The starting design is a 65-residue minibinder against a type II toxin-antitoxin system VapC family toxin from the Terrabacteria group.

Target: MKYALDSDVLGCAASEGQPLGDPVRRLPQEAESEMHVGSVLLLTEVLANPLREGRATELQLLGSLLAALSLHDITRSTALLATQLAAAYRLRAPDALHLACAVEAGASAFLTANRKDFRRGEILELGVLYPENLQPFTASARSRT

Starting binder: MNKILESAKELAEFFLKEDFKNKEMVYLILEILAGIAEREGEDPEDRELAEEVKELIEKVEKKLQ

A model of the two together, with the target as the first chain:
């Protein structure tokens, strides 16, 4: 099972006290899972502000999370697919690029907190999951080991 | 105080202390930090800190080998 993560779920995972961050932080710790994937666009979207503002704790969490992912390049093929997805689903360019990378990387699901622009059941190419659809840490991860 | 260089220094120090599964990703992030150090180090006031960051990056790269 391979998830494709967008930038807002990484933001949730890097924020202390954010309840939706706990399921995302657990994903890299699951043994025998396929390495999860994201677009190289994640680098810019999640790192630029904390680098500029000196948010050391956030940077360390983001660095750890990014170092657990495989990042998919944005190529001409990615841009052509993103254009089709943006037209079909009224996505803004960054969202369409994230989705296009997820599709090209063969992800099993697209994990996002953007419920407004990524509604479940509306994207034909890939299933959409939200962080709350991942099992709670205390209820699930312990009982399956 | 150059906050961007301080951030780069702290992230490089973090990678020096910790181990990670995806070394390729750490190399990519180090490339970002190296670009930051090069750009910010053009200011003479920031040159010493920029060189510190470059030295930390080299240490992390040696650790990853």
């Amino acid at each position: 099972m391979k998830y494709a993560l967008d930038s807002d779920v990484l933001g949730c995972a890097a924020s202390e006290g954010q309840p939706l961050g706990d399921p995302v932080r657990r994903l890299p710790q699951e043994a025998e899972s396929e390495m999860h994937v994201g677009s190289v666009l994640l680098l810019t979207e999640v790192l630029a502000n904390p680098l500029r503002e000196g948010r050391a704790t956030e940077l360390q969490l983001l660095g750890s999370l990014l170092a657990a992912l495989s990042l998919h390049d944005i190529t001409r093929s990615t841009a052509l697919l993103a254009t089709q997805l943006a037209a079909a689903y009224r996505l803004r360019a960054p969202d369409a690029l994230h989705l296009a990378c997820a599709v090209e990387a063969g992800a099993s699901a697209f994990l996002t907190a953007n419920r407004k622009d990524f509604r479940r059941g509306e994207i034909l190419e890939l299933g959409v999951l939200y962080p709350e659809n991942l099992q709670p840490f205390t209820a699930s991860a312990r009982s399956r080991t | 105080m150059n906050k961007i260089l301080e951030s780069a220094k702290e992230l490089a120090e973090f990678f020096l202390k910790e181990d990670f599964k995806n070394k390729e990703m750490v190399y990519l992030i180090l490339e970002i930090l190296a670009g930051i150090a090069e750009r910010e180090g053009e200011d003479p006031e920031d040159r010493e800190l920029a060189e510190e960051v470059k030295e930390l990056i080299e240490k992390v790269e040696k650790k990853l080998q």

The binder sits on a largely helical target surface. Its first helix contributes Ser7, Phe14 and Phe15, the following loop adds Phe20 and Asn22, and its second helix lays Met25, Ile29, Ile32 and Ile36 mostly against target leucines. All structures and outcomes here are computed predictions, without experimental confirmation. Each variant is compared with the working design, the best so far.

## Variant 1: p.Lys21Glu

Binder loop residue Lys21 only grazes target Pro28 and Ala67. With glutamate, the design ranks about the same. Glu21 finds no lasting contact, so charge seems to matter little here.

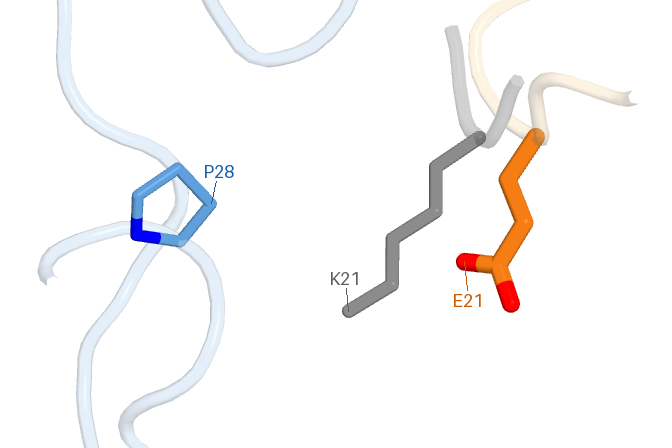
p.Lys21Glu near target Pro28, with the old side chain gray, the new one orange and target residues blue. Only one of the repeated predictions is pictured each time, with dashes for its possible hydrogen bonds; the description keeps to bonds found in a majority of the models.

## Variant 2: p.Asn22Val

Asn22, in the binder's loop, rests on target Met35 and hydrogen-bonds to the backbones of Ala67 and Leu69. Valine ranks far worse. It touches Met35, Ala67 and Ala68 and keeps the Ala67 bond, but cannot make the side-chain bond to Leu69, which extra packing apparently does not replace.

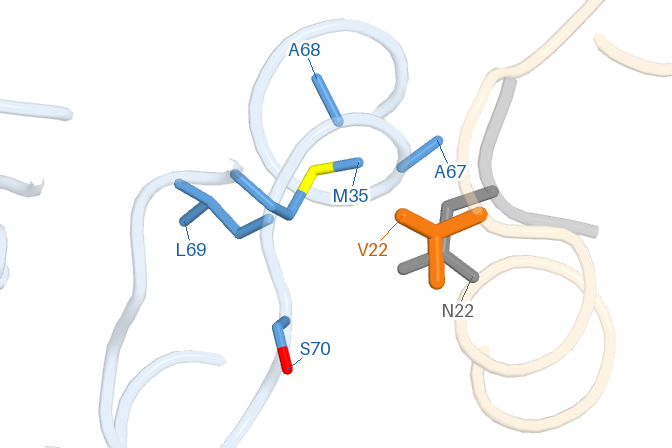
p.Asn22Val with target Met35, Ala67, Ala68 and Leu69.

## Variant 3: p.Leu33Trp

Leu33, on the binder's second helix, brushes target Leu51. This swap ranks far worse. Tryptophan gets no better hold, while binder Ser7 loses its contacts with Leu51, suggesting that the bulky ring shifts the helices.

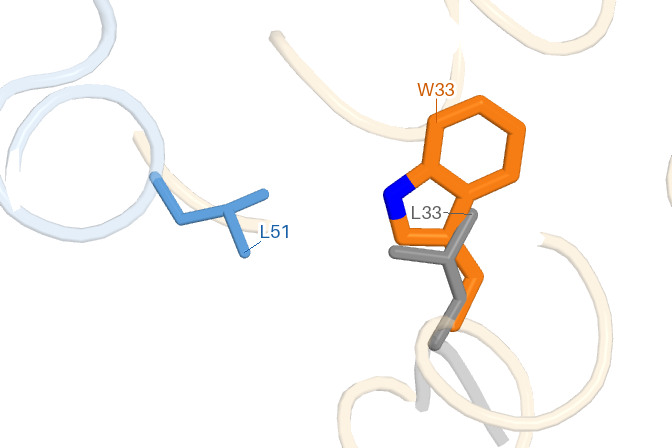
p.Leu33Trp beside target Leu51.

## Variant 4: p.Phe14Trp

On the binder's first helix, Phe14 lies against target Gln60 and Ser64. The tryptophan variant ranks worse. It hydrogen-bonds to Ser64 and the Gln60 backbone but no longer packs against Ser64, so the larger ring may fit less well.

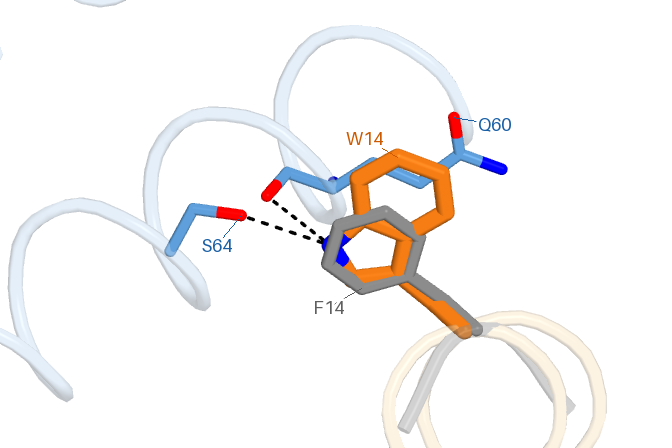
p.Phe14Trp with target Gln60 and Ser64.

## Variant 5: p.Phe15Lys

The binder's Phe15 covers target Gly63. Lysine ranks far worse, and the model cannot place the binder reliably. Glycine leaves a shallow opening on the target helix, which probably suits a flat ring more than a flexible, charged chain.

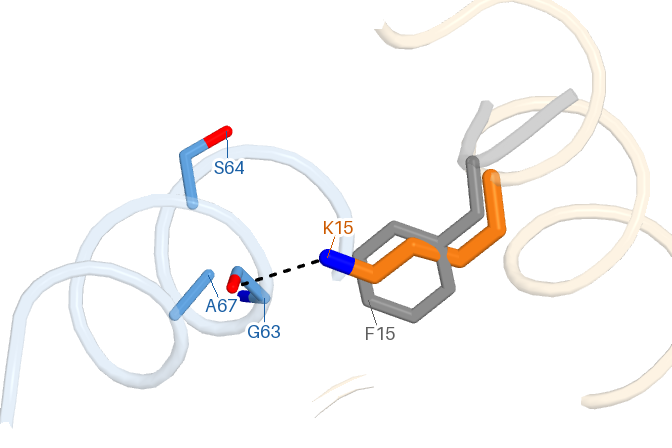
p.Phe15Lys near target Gly63, Ser64 and Ala67.

## Variant 6: p.Ile29Tyr

Ile29, on the binder's second helix, meets target Leu66. With tyrosine, the design ranks far worse. The ring contacts Leu47 and Gly63 instead, hydrogen-bonding to the Gly63 backbone. It is probably too long to preserve the close fit against Leu66.

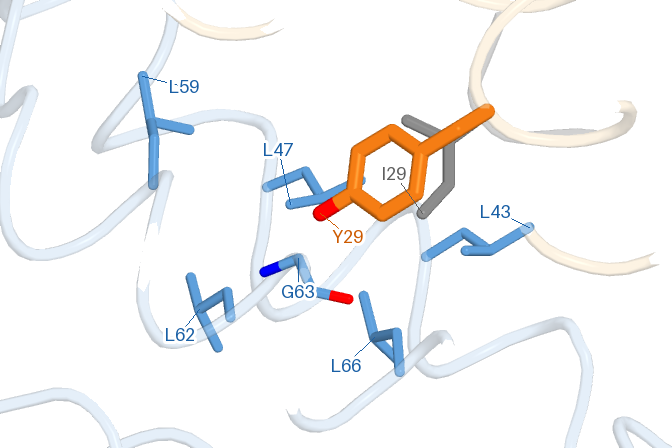
p.Ile29Tyr among target Leu47, Gly63 and Leu66.

## Variant 7: p.Ile32Glu

One turn along, binder Ile32 leans on target Leu43. Glutamate ranks far worse and yields no dependable model of the complex. Burying a negative charge against leucine is the likely cost.

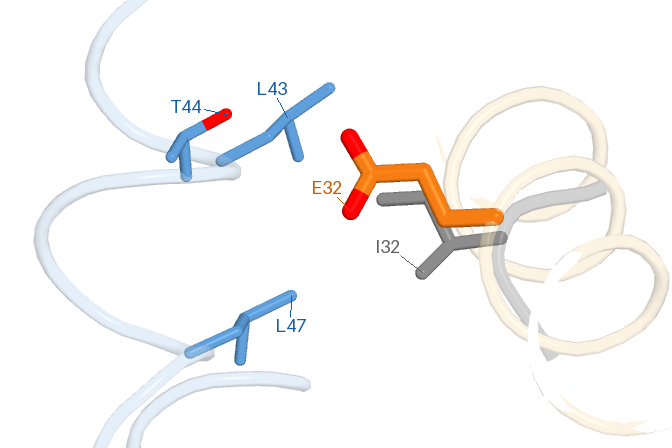
p.Ile32Glu near target Leu43, Thr44 and Leu47.

## Variant 8: p.Phe14Leu

This swap replaces the binder ring spanning target Gln60 and Ser64 with a branched side chain. It ranks far worse. Leu14 reaches only Gln60. Taken with tryptophan, this suggests that the site wants a ring of phenylalanine's size.

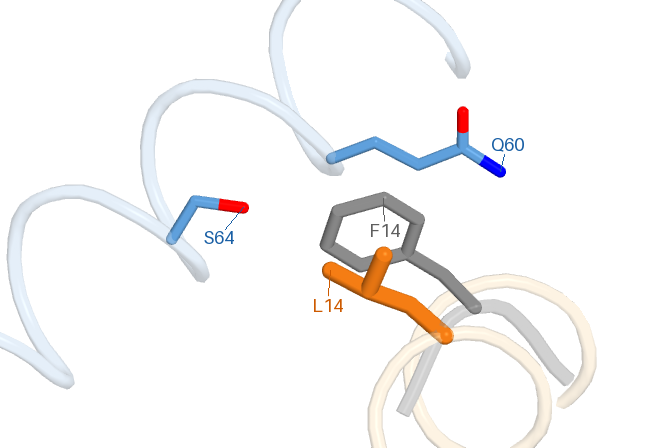
p.Phe14Leu with target Gln60 and Ser64.

## Variant 9: p.Phe15Thr

Threonine replaces the binder ring over target Gly63, and the design ranks worse. Thr15 makes no stable contact, and binder Ile29 slips off target Leu66. Like lysine, threonine seems unable to supply the broad nonpolar cover needed here.

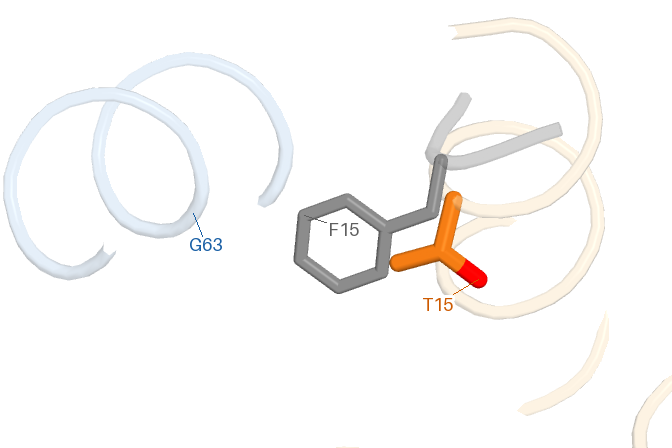
p.Phe15Thr opposite target Gly63.

## Variant 10: p.Lys21Val

Binder Lys21, lightly touching target Pro28 and Ala67, now becomes valine. The ranking hardly moves. Val21 just skims Met35 and Ala67, again suggesting that this side chain contributes little.

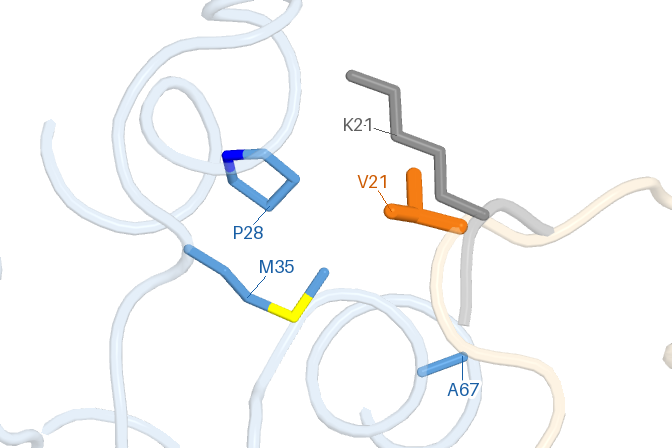
p.Lys21Val near target Pro28, Met35 and Ala67.

## Variant 11: p.Leu11Ala

Leu11, on the binder's first helix, has only slight contact with target Leu59 and Gln60. Alanine ranks far worse. Ala11 settles against Leu59, but three binder-to-target contacts disappear: the Ser7 bond to Leu51, the Asn22 backbone bond to Ala67, and Ile29 against Leu66. Leucine may act as a spacer that keeps the binder seated.

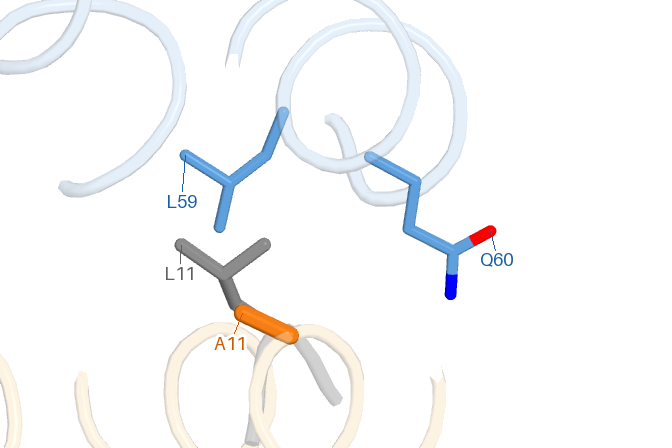
p.Leu11Ala with target Leu59 and Gln60.

## Variant 12: p.Glu10His

Glu10, also on the binder's first helix, sits at the fringe of target Ala56 and Gln60. Histidine ranks better, and this becomes the working design. His10 rests on Ala56, where a mostly uncharged ring plausibly suits the methyl group better than a carboxylate does.

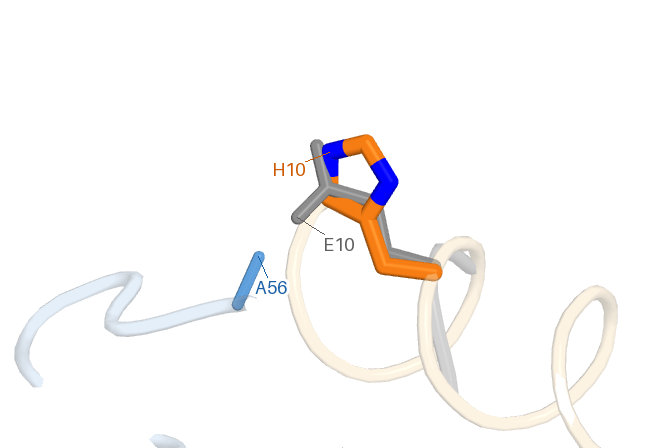
p.Glu10His beside target Ala56.

## Variant 13: p.Phe14Tyr

This swap adds a hydroxyl to the binder ring lying on target Gln60 and Ser64. The design ranks about level, so phenylalanine stays. Tyr14 keeps both packing contacts, unlike tryptophan or leucine, supporting a preference for a single six-membered ring.

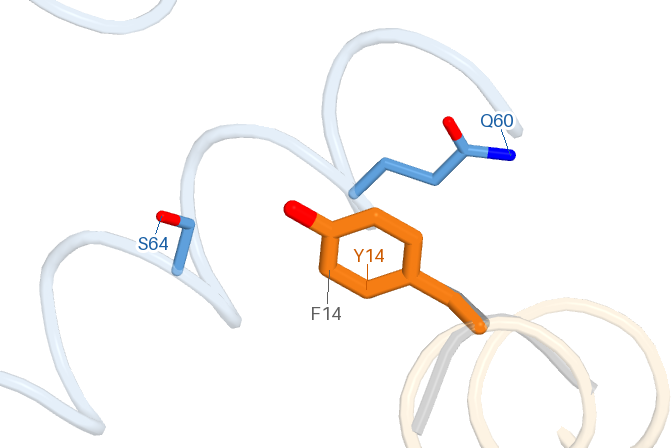
p.Phe14Tyr with target Gln60 and Ser64.

## Variant 14: p.Phe20Leu

From the binder's loop, Phe20 presses on target Ser64 and Ala67. The leucine version ranks worse. Leu20 holds no persistent contact, probably because it lacks the ring's reach.

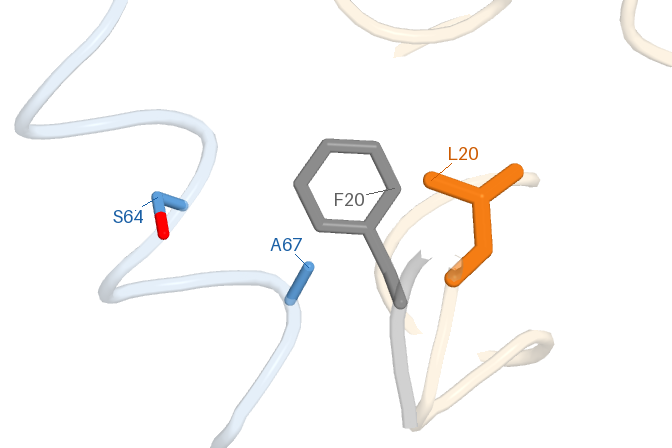
p.Phe20Leu near target Ser64 and Ala67.

## Variant 15: p.Ser7Trp

Binder Ser7 nestles against target Leu51 and hydrogen-bonds to the backbones of Leu51 and Gly54. Tryptophan ranks far worse, leaving the binder's placement uncertain. The swap removes the hydroxyl and likely crowds a tight spot where a target helix ends.

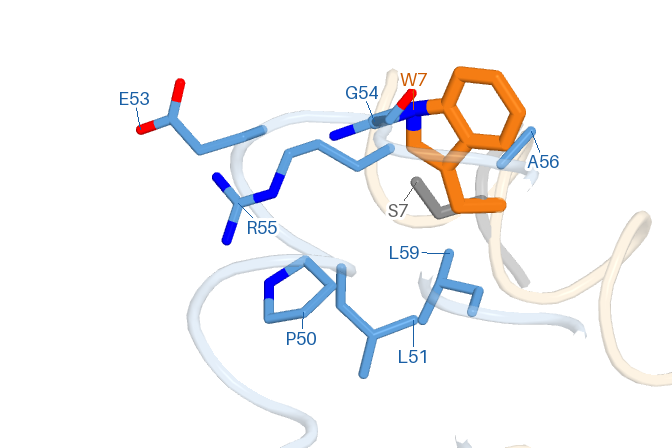
p.Ser7Trp among target Pro50, Leu51, Gly54 and Ala56.

## Variant 16: p.Asn22Ser

Binder Asn22, which touches target Met35 and bonds to the Ala67 and Leu69 backbones, becomes serine. The result ranks better and is carried forward alongside His10. Ser22 keeps both bonds and packs against Ala67, while binder Lys21 gains its own backbone bond to Ala67, though binder Phe20 leaves target Ser64. Unlike valine, serine still donates a side-chain hydrogen bond, and its small size may let the loop sit closer.

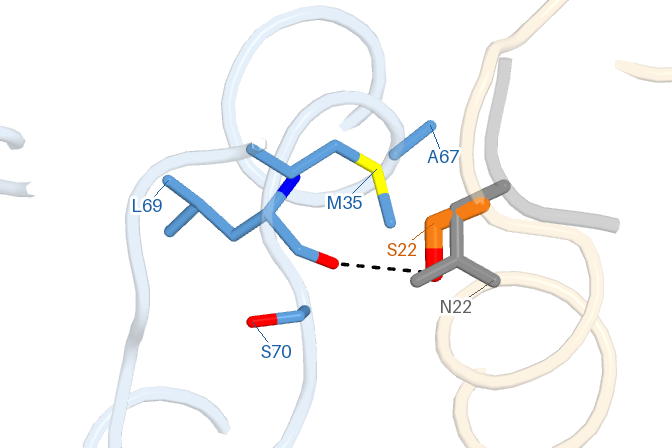
p.Asn22Ser with target Met35, Ala67 and Leu69.

## Variant 17: p.Met25Thr

Early in the binder's second helix, Met25 now contacts target Leu66, Leu69 and Leu71. With threonine the design ranks better, and the swap is kept. Thr25 packs against Leu66, Ala67 and Leu71 and hydrogen-bonds to the Leu69 backbone. Its methyl and hydroxyl seem well matched to a patch that mixes leucines with exposed backbone.

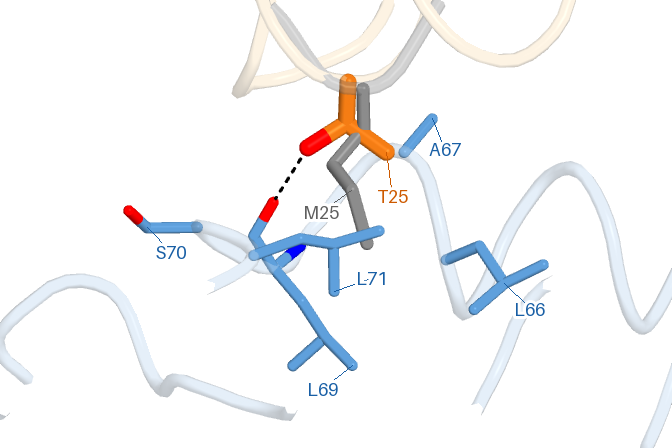
p.Met25Thr with target Leu66, Ala67, Leu69 and Leu71.

## The final design and what the target wants

The best design carries p.Glu10His/p.Asn22Ser/p.Met25Thr. It ranks far better than the start, with a confidently predicted interface.

Final binder: MNKILESAKHLAEFFLKEDFKSKETVYLILEILAGIAEREGEDPEDRELAEEVKELIEKVEKKLQ

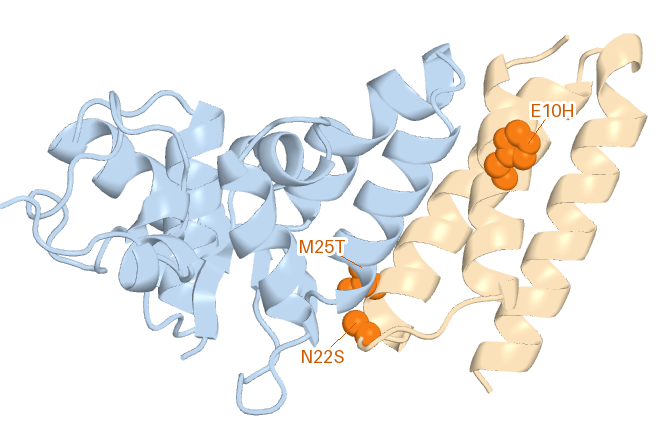
The final complex, with the target pale blue, the binder pale orange and the changed side chains as orange spheres.

The predictions favor small polar side chains where the target offers backbone: binder Ser7 at target Leu51, and Ser22 and Thr25 at Leu69. They favor rings over the target helix running from Ala56 to Ala67: His10 on Ala56, phenylalanine or tyrosine at 14 on Gln60 and Ser64, Phe15 on Gly63, and Phe20 on Ala67.

Aliphatic side chains complete the modelled interface, with binder Leu11 on target Leu59, Ile29 on Leu66 and Ile32 on Leu43. Binder Leu28 and Ile36 also meet target leucines, though neither is varied here. Position 21 tolerates both swaps tried, probably because it works mainly through its backbone.

The predictions argue against bulky rings at binder positions 7, 29 and 33, tryptophan at 14, charge at 15 or 32, smaller side chains at 11, 14, 15 or 20, and losing the hydrogen-bond donor at 22. New hydrogen bonds alone are not enough: Trp14 and Tyr29 both make them and still rank worse.